# Antibody Fv variants against a YbgC/YbaW family thioester hydrolase

The starting design was an antibody Fv that sat across several strands and adjoining loops of a YbgC/YbaW family acyl-CoA thioester hydrolase from Pseudomonadota. All structures and outcomes here were computed, and none was measured.

Target: MARKFRTSLDIRWGDLDAFNHVSNVAYLRYIEECRAQWMDSVPSHWQGPETGPVVANININYRQAIVWPARIEVSLKPLSPGRSSIKLEHEIRALDAEGRVGELYADATSTLVWIDKKSGESVPLPVSIRELAAAED

Starting design: VH: QVQLVQSGAEVKKPGASVKVSCKASGYTFTSYFMHWVRQAPGQGLEWMGYIFLAINFKKYNEKFKGKATMTSDTSASTAYMELSSLRSDDTAVYYCARFDPDDETMDYWGQGTTVTVSS VL: DIVMTQSPSTLSASVGDRVTITCKASQSVYDFLAWYQQKPGKAPKLLISDAKTLQSGVPSRFSGSGSGTEFTLTISSLQPDDFATYFCQQRERYPYTFGQGTKLEIK

The two are predicted to dock like this:
């Protein structure tokens, strides 16, 4: 089974919309942060001066509103990688003071494509990313 | 339902240019690549290149650099391929094909546009 | 460029026959190989991706096998709808390349 990567964060007052709920855009930012930390967990850079990932798509389901104050867990599970692309599953869940994971706020999928930054062509996944995606519990 | 509809057949003289269109519907145009593939009469398939529409980046098969120019109009969900300085050996059917980055497949194809170059 | 060589170029067969078509790559393409079917006057149709993944809506009589440099498309019991030209295609290395095609004809 692919290893699930998790991170936690506190909801900021500035993330709220006019209804005292975390804005839909903020959910995407939480997912982006978790993904960046996941990729940064390898010793080598997941992007260099020549190559890096772009997001081809993201699909998100907003299950429950998040109100302030709150602490959340954002999780990511890599799926089988292709030549140049990788699909990721994401969840955003409540996190209590004891570190217990609670109710589901959102779930999502995203697809990254590695490109050559100069030419824009799709390129093979970095070995470090392929190894990170293959990691198991 | 995913659909790619290409412009109609063209007959051109040597030295002219032609612009083939490929109108996409039924999906989020900018989340996919659009590939172009040609097939000369009685011949196999030849990959020409793609546009990665998410970032508007283009990759050409080196064979077609200077011959083909791929463009897109995101507001019209339409991809274009222009062929310049046409020669008789440019006579072929030109296909657009959607490439899905999720599974890395060319899953839907246009019906093809026949370009005939004759004097 | 990676050359994809199909054999045979033309194959005559009868309804009900088991047919195999071979695709050989000039260097390893791992599993990044697709099979397409093309009928006269029509666009290619994707049958199999990643050497052996059958596409949705494609009959189970179609199957793919192989990896690296040698690949096989098999049709277990030919139907009238299967008489067409078949192409393999690699996506390991630019430029992406197709095999020259195998025309499957009625005997």
């Amino acid at each position: 089974m692919a290893r699930k990567f998790r991170t936690s964060l506190d909801i900021r007052w500035g993330d709220l919309d006019a209804f005292n709920h975390v804005s839909n855009v903020a959910y995407l930012r939480y997912i982006e942060e978790c993904r960046a930390q996941w990729m940064d967990s390898v010793p080598s850079h997941w992007q260099g001066p020549e190559t890096g990932p772009v997001v081809a798509n993201i699909n998100i389901n907003y299950r429950q509103a998040i109100v302030w104050p709150a602490r959340i867990e954002v999780s990511l599970k890599p799926l089988s990688p292709g030549r140049s692309s990788i699909k990721l599953e994401h969840e955003i869940r409540a996190l209590d003071a004891e570190g217990r994971v609670g109710e589901l706020y959102a779930d999502a999928t995203s697809t990254l494509v590695w490109i050559d930054k100069k030419s824009g062509e799709s390129v093979p996944l970095p070995v470090s990313i392929r190894e990170l995606a293959a990691a198991e519990d | 339902q995913v659909q790619l509809v290409q412009s109609g057949a063209e007959v051109k003289k040597p030295g002219a240019s032609v612009k083939v269109s490929c109108k996409a519907s039924g999906y989020t145009f900018t989340s996919y690549f659009m590939h172009w593939v040609r097939q000369a009469p009685g011949q196999g398939l030849e990959w020409m290149g793609y546009i990665f529409l998410a970032i508007n980046f283009k990759k050409y098969n080196e064979k077609f650099k200077g011959k083909a120019t791929m463009t897109s109009d995101t507001s019209a969900s339409t991809a274009y391929m222009e062929l310049s300085s046409l020669r008789s050996d440019d006579t072929a059917v030109y296909y657009c094909a959607r490439f899905d980055p999720d599974d890395e497949t060319m899953d839907y194809w246009g019906q093809g546009t026949t370009v005939t170059v004759s004097s | 460029d990676i050359v994809m060589t199909q054999s045979p170029s033309t194959l005559s067969a009868s309804v009900g026959d088991r047919v195999t078509i071979t695709c050989k790559a000039s260097q390893s393409v791992y599993d990044f190989l697709a099979w397409y079917q093309q009928k006269p006057g029509k666009a290619p149709k994707l049958l199999i991706s990643d050497a052996k993944t059958l596409q949705s809506g494609v009959p189970s009589r179609f199957s793919g096998s192989g990896s690296g440099t040698e690949f096989t498309l098999t049709i277990s019991s030919l139907q009238p709808d299967d008489f067409a030209t078949y192409f393999c295609q690699q996506r390991e290395r630019y430029p992406y390349t197709f095999g020259q095609g195998t025309k499957l004809e009625i005997k």

HC and LC mark the binder's heavy and light chains, each numbered sequentially. HC F52 lay against target V54, A56, V113 and I115 on the strands, while HC D102 hydrogen-bonded to target N57 and T111. The target's G82 to S85 segment was met by HC E104 and LC F32, R91 and E92. Its S119 to S122 loop faced HC F33, Y50, F57 and K59, along with LC Y94.

Each candidate was made from the best design so far, called the parent, and compared with it.

## 1. LC position 96

Swapping Y to F at LC position 96 raised predicted affinity, and this candidate became the parent. The tyrosine had only grazed target R83 and S122, and the phenylalanine made no lasting contact. HC F33 also lost its packing against target S122. Removing a hydroxyl with no good partner may have helped, but the contacts did not explain the gain.

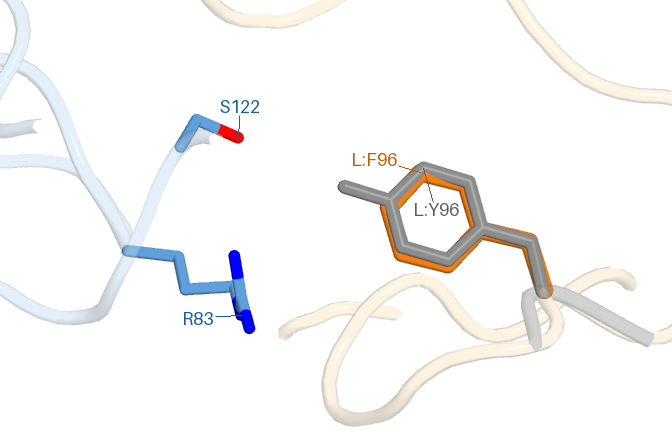
Y to F at LC position 96, with the old side chain in gray, the new one in orange, and target R83 and S122 in blue. These views use one predicted model apiece and draw its polar contacts as dashes; the text counts only contacts that most of the models share.

## 2. HC positions 102 and 104

A candidate with D to Q at HC position 102 and E to H at HC position 104 was far inferior by the score. In the parent, HC D102 hydrogen-bonded to target N57 and T111, and HC E104 to the backbone of target R83, S84 and S85 and the S85 side chain. The candidate could not be placed reliably. Losing carboxylates that accepted hydrogen bonds was a likely cause, though the effects of the swaps could not be separated.

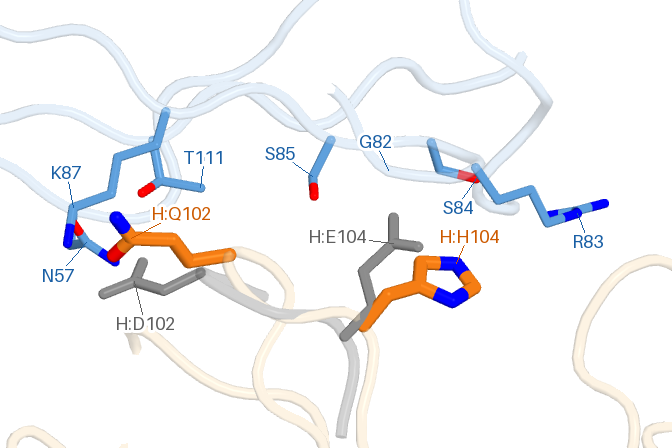
D to Q at HC position 102 and E to H at HC position 104, laid onto the parent's pose near target N57, G82 to S85, K87 and T111.

## 3. HC position 50

The calculation strongly disfavored Y to A at HC position 50. The tyrosine had hydrogen-bonded to the backbone of target S122, and without it no dependable binding mode emerged. Alanine has neither the reach nor the hydroxyl for that bond, and probably left a gap as well.

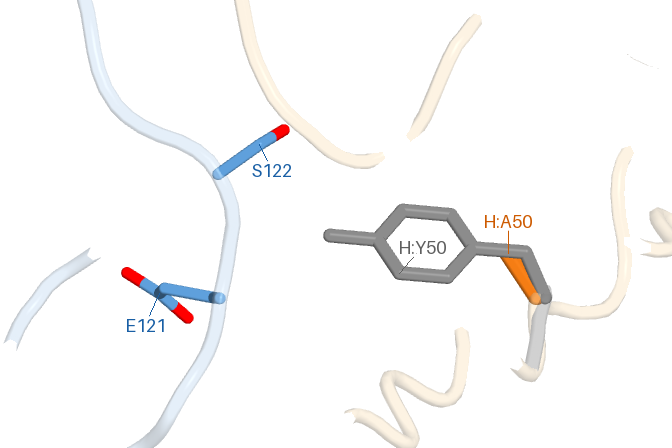
Y to A at HC position 50, overlaid on the parent's pose beside target E121 and S122.

## 4. HC positions 54 and 57

With A to V at HC position 54 and F to A at HC position 57, the candidate was expected to be a stronger binder, and both swaps were kept. HC V54 reached target A56, where the alanine had made no stable contact. HC F57 had lain along target S119, G120 and E121, whereas HC A57 touched only G120. HC F33 also regained its contact with target S122. Added nonpolar packing or less bulk against the loop could have helped, but neither swap was tried alone.

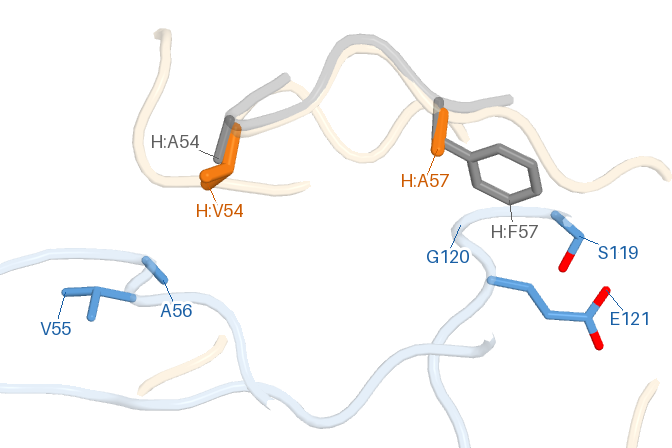
A to V at HC position 54 and F to A at HC position 57, with target V55, A56 and S119 to E121.

## 5. HC position 52

After a swap of F to M at HC position 52, predicted affinity was much lower. The phenyl ring had rested on target V54, V113 and I115, and the candidate's placement was uncertain. Methionine is also nonpolar, so this patch seemed to need the flat, rigid shape of the ring as well.

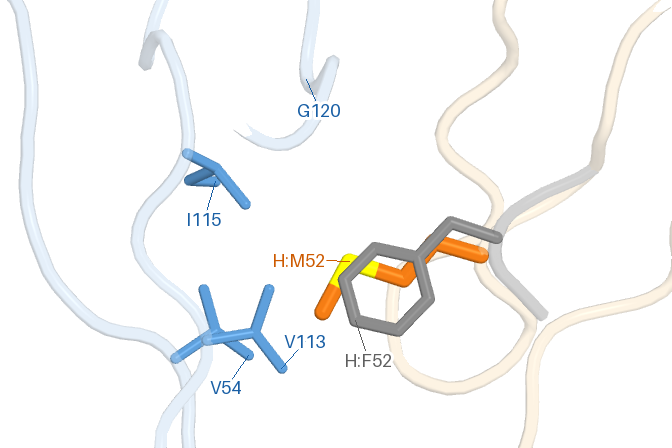
F to M at HC position 52, with target V54, V113, I115 and G120.

## 6. HC position 58 and LC position 93

Together, K to T at HC position 58 and R to D at LC position 93 were superior by the score and gave the next parent. Before and after, the HC residue only brushed target S119, and the LC residue only brushed target R83. The contacts therefore offered no explanation. Both swaps reduced positive charge, which may have suited a site containing target R83, but neither could be credited separately.

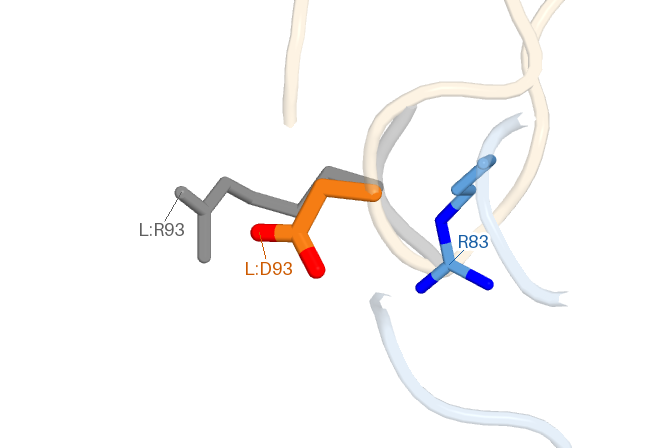
R to D at LC position 93, next to target R83.

## 7. LC position 91

Exchanging R to W at LC position 91 left predicted affinity about the same, so the parent stayed. Both residues hydrogen-bonded to target R83 through their own backbone, an interaction that can survive a change of side chain. The tryptophan also packed against that arginine, with no evident net benefit.

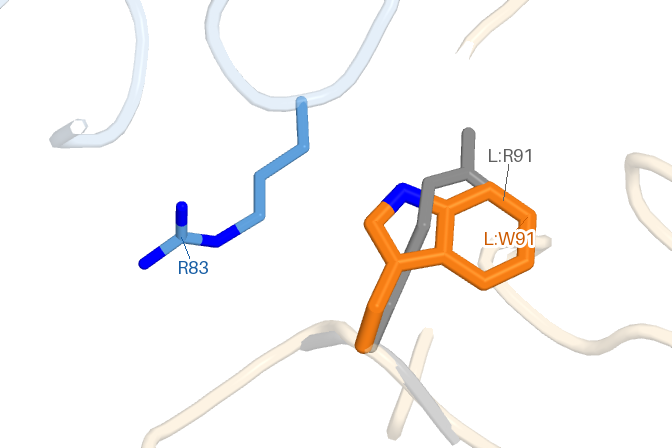
R to W at LC position 91, beside target R83.

## 8. HC position 31 and LC position 92

The candidate combining S to F at HC position 31 with E to Y at LC position 92 was expected to be a weaker binder. HC S31 had hydrogen-bonded to the backbone of target A56, whereas the phenylalanine leaned on target N57. LC Y92 kept the backbone hydrogen bond to target R83. The cost may have come from the lost serine bond, from removing a negative charge near that arginine, or from both.

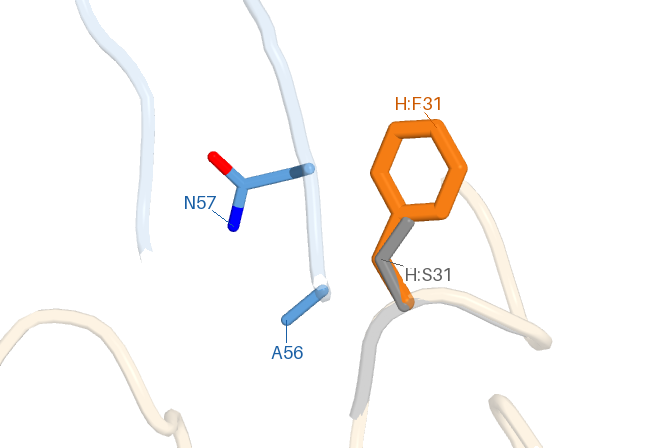
S to F at HC position 31, with target A56 and N57.

## 9. HC positions 59 and 104

Pairing K to H at HC position 59 with E to R at HC position 104 was heavily disfavored by the calculation. HC K59 had formed a salt bridge with target E121, and HC E104 had held the target's G82 to S85 segment. No trustworthy pose was found for the candidate. Histidine is shorter than lysine and mostly neutral, while arginine donates hydrogen bonds where glutamate accepts them, so either swap could have done harm.

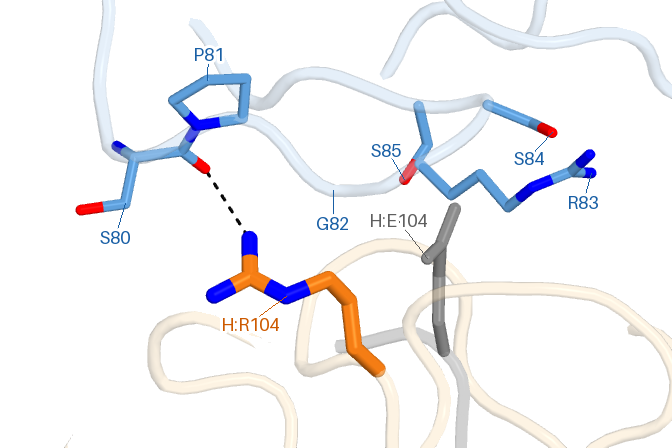
E to R at HC position 104, with target S80 to S85.

## 10. HC position 102 and LC position 91

A candidate carrying D to S at HC position 102 and R to W at LC position 91 was roughly level with the parent by the score and was not kept. The serine touched target T111 but lost the aspartate's hydrogen bonds to N57 and T111, and HC P101 shifted its packing from target A56 to T111. LC W91 again kept the backbone bond and lay against target R83. Since that swap had changed little alone, the aspartate's bonds appeared dispensable, at least with serine in its place.

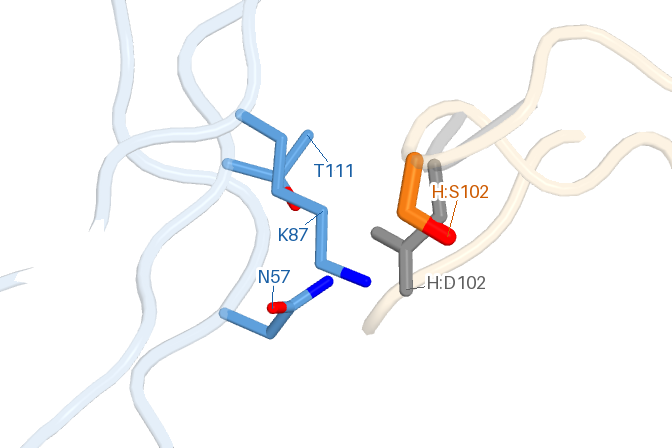
D to S at HC position 102, with target N57, K87 and T111.

## 11. HC position 104

On its own, E to L at HC position 104 gave far lower predicted affinity. The glutamate had hydrogen-bonded to the backbone of target R83 to S85 and to the S85 hydroxyl, which a leucine side chain cannot do. The candidate had no well-defined pose. Loss of this carboxylate might thus have been enough to account for candidates 2 and 9 as well.

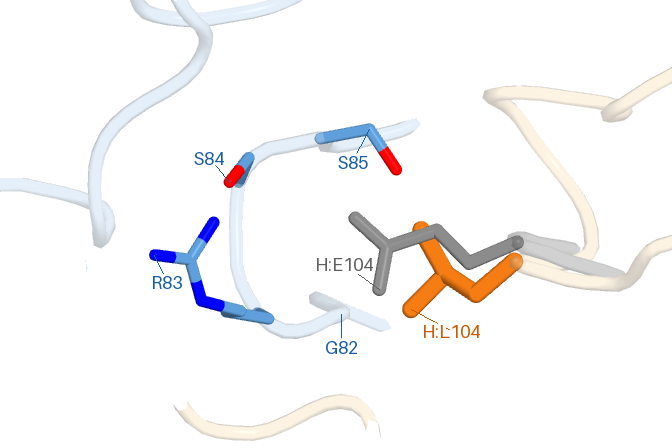
E to L at HC position 104, placed on the parent's pose against target G82 to S85.

## 12. HC position 52

With F to G at HC position 52, the Fv was expected to be a much weaker binder. Glycine left no side chain to cover target V54, V113 and I115, and the complex could not be modelled with confidence. Lost hydrophobic packing was the probable cause, perhaps along with a more flexible binder loop.

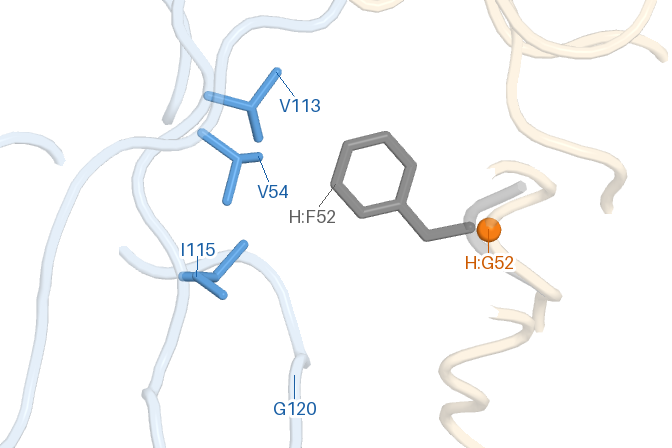
F to G at HC position 52, superposed on the parent's pose with target V54, V113, I115 and G120.

## 13. HC positions 52 and 102

Combining F to W at HC position 52 with D to S at HC position 102 proved greatly inferior by the score. The tryptophan still covered target V54, V113 and I115 and also reached A56, while the serine again gave up the aspartate's hydrogen bonds and rested on target T111. Elsewhere, HC S31 lost its bond to target A56, and target S122 lost its packing with HC F33 and its side-chain bond to HC Y50. Because the serine had been tolerated in candidate 10, the larger ring was the likelier cause, possibly by displacing its neighbours.

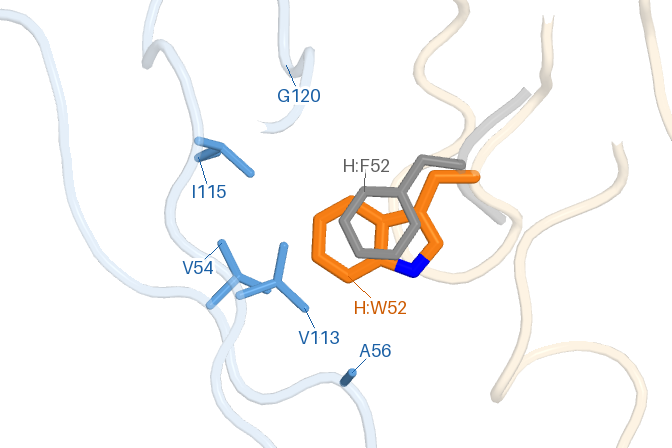
F to W at HC position 52, with target V54, A56, V113, I115 and G120.

## 14. LC position 32

Swapping F to R at LC position 32 sharply lowered predicted affinity. The phenylalanine had packed against target G82 and R83, whereas the arginine kept only the R83 contact and came close to the like charge of target R130. The hydrogen bonds from HC Y50 to the target S122 side chain and from the LC R91 backbone to target R83 also disappeared. Charge repulsion and poorer packing probably both contributed.

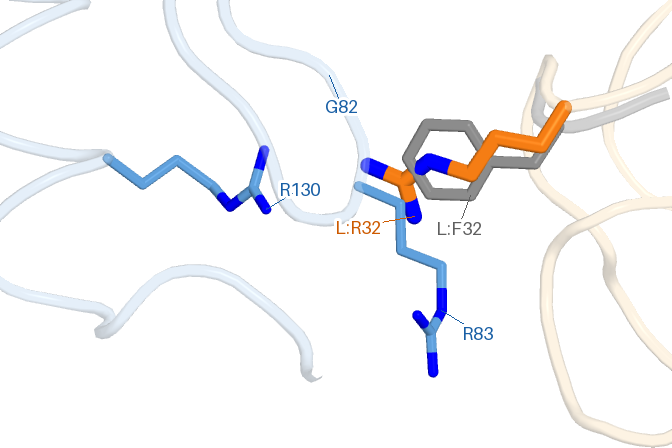
F to R at LC position 32, with target G82, R83 and R130.

## The final design

Candidate 6 was the best overall: VH: QVQLVQSGAEVKKPGASVKVSCKASGYTFTSYFMHWVRQAPGQGLEWMGYIFLVINATKYNEKFKGKATMTSDTSASTAYMELSSLRSDDTAVYYCARFDPDDETMDYWGQGTTVTVSS VL: DIVMTQSPSTLSASVGDRVTITCKASQSVYDFLAWYQQKPGKAPKLLISDAKTLQSGVPSRFSGSGSGTEFTLTISSLQPDDFATYFCQQREDYPFTFGQGTKLEIK

It carried A to V at HC position 54, F to A at HC position 57, K to T at HC position 58, R to D at LC position 93 and Y to F at LC position 96. It was far superior to the starting design by the score, and its interface was predicted with moderate confidence.

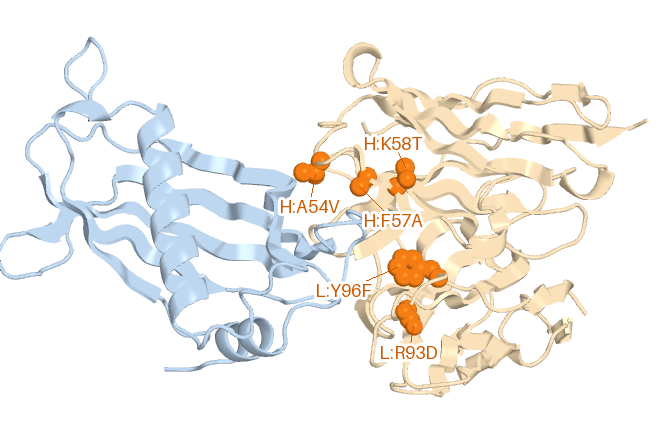
The final complex, with the target in pale blue, the binder in pale orange and the side chains that differ from the start as orange spheres.

## What the predictions favored

Against the hydrophobic patch of target V54, V113 and I115, the predictions favored phenylalanine at HC position 52 over flexible, absent or, apparently, larger side chains. The target's exposed backbone called for polar partners: glutamate at HC position 104 for target R83 to S85, and tyrosine at HC position 50 for target S122. Beside target G82 and R83, LC position 32 was better served by an aromatic ring than by a positive charge. HC S31 and K59 may also merit keeping, though each was changed only alongside another swap.

There was more freedom at HC position 102, where serine was tolerated, and at LC position 91, which bonded through its backbone. The predicted gains came from around the main contacts: LC F96, HC V54 together with A57, and HC T58 together with LC D93. Overall, the calculation favored adjusting these surrounding positions while avoiding loss of the main hydrogen bonds, a reshaped HC F52, or new positive charge near target R83 and R130.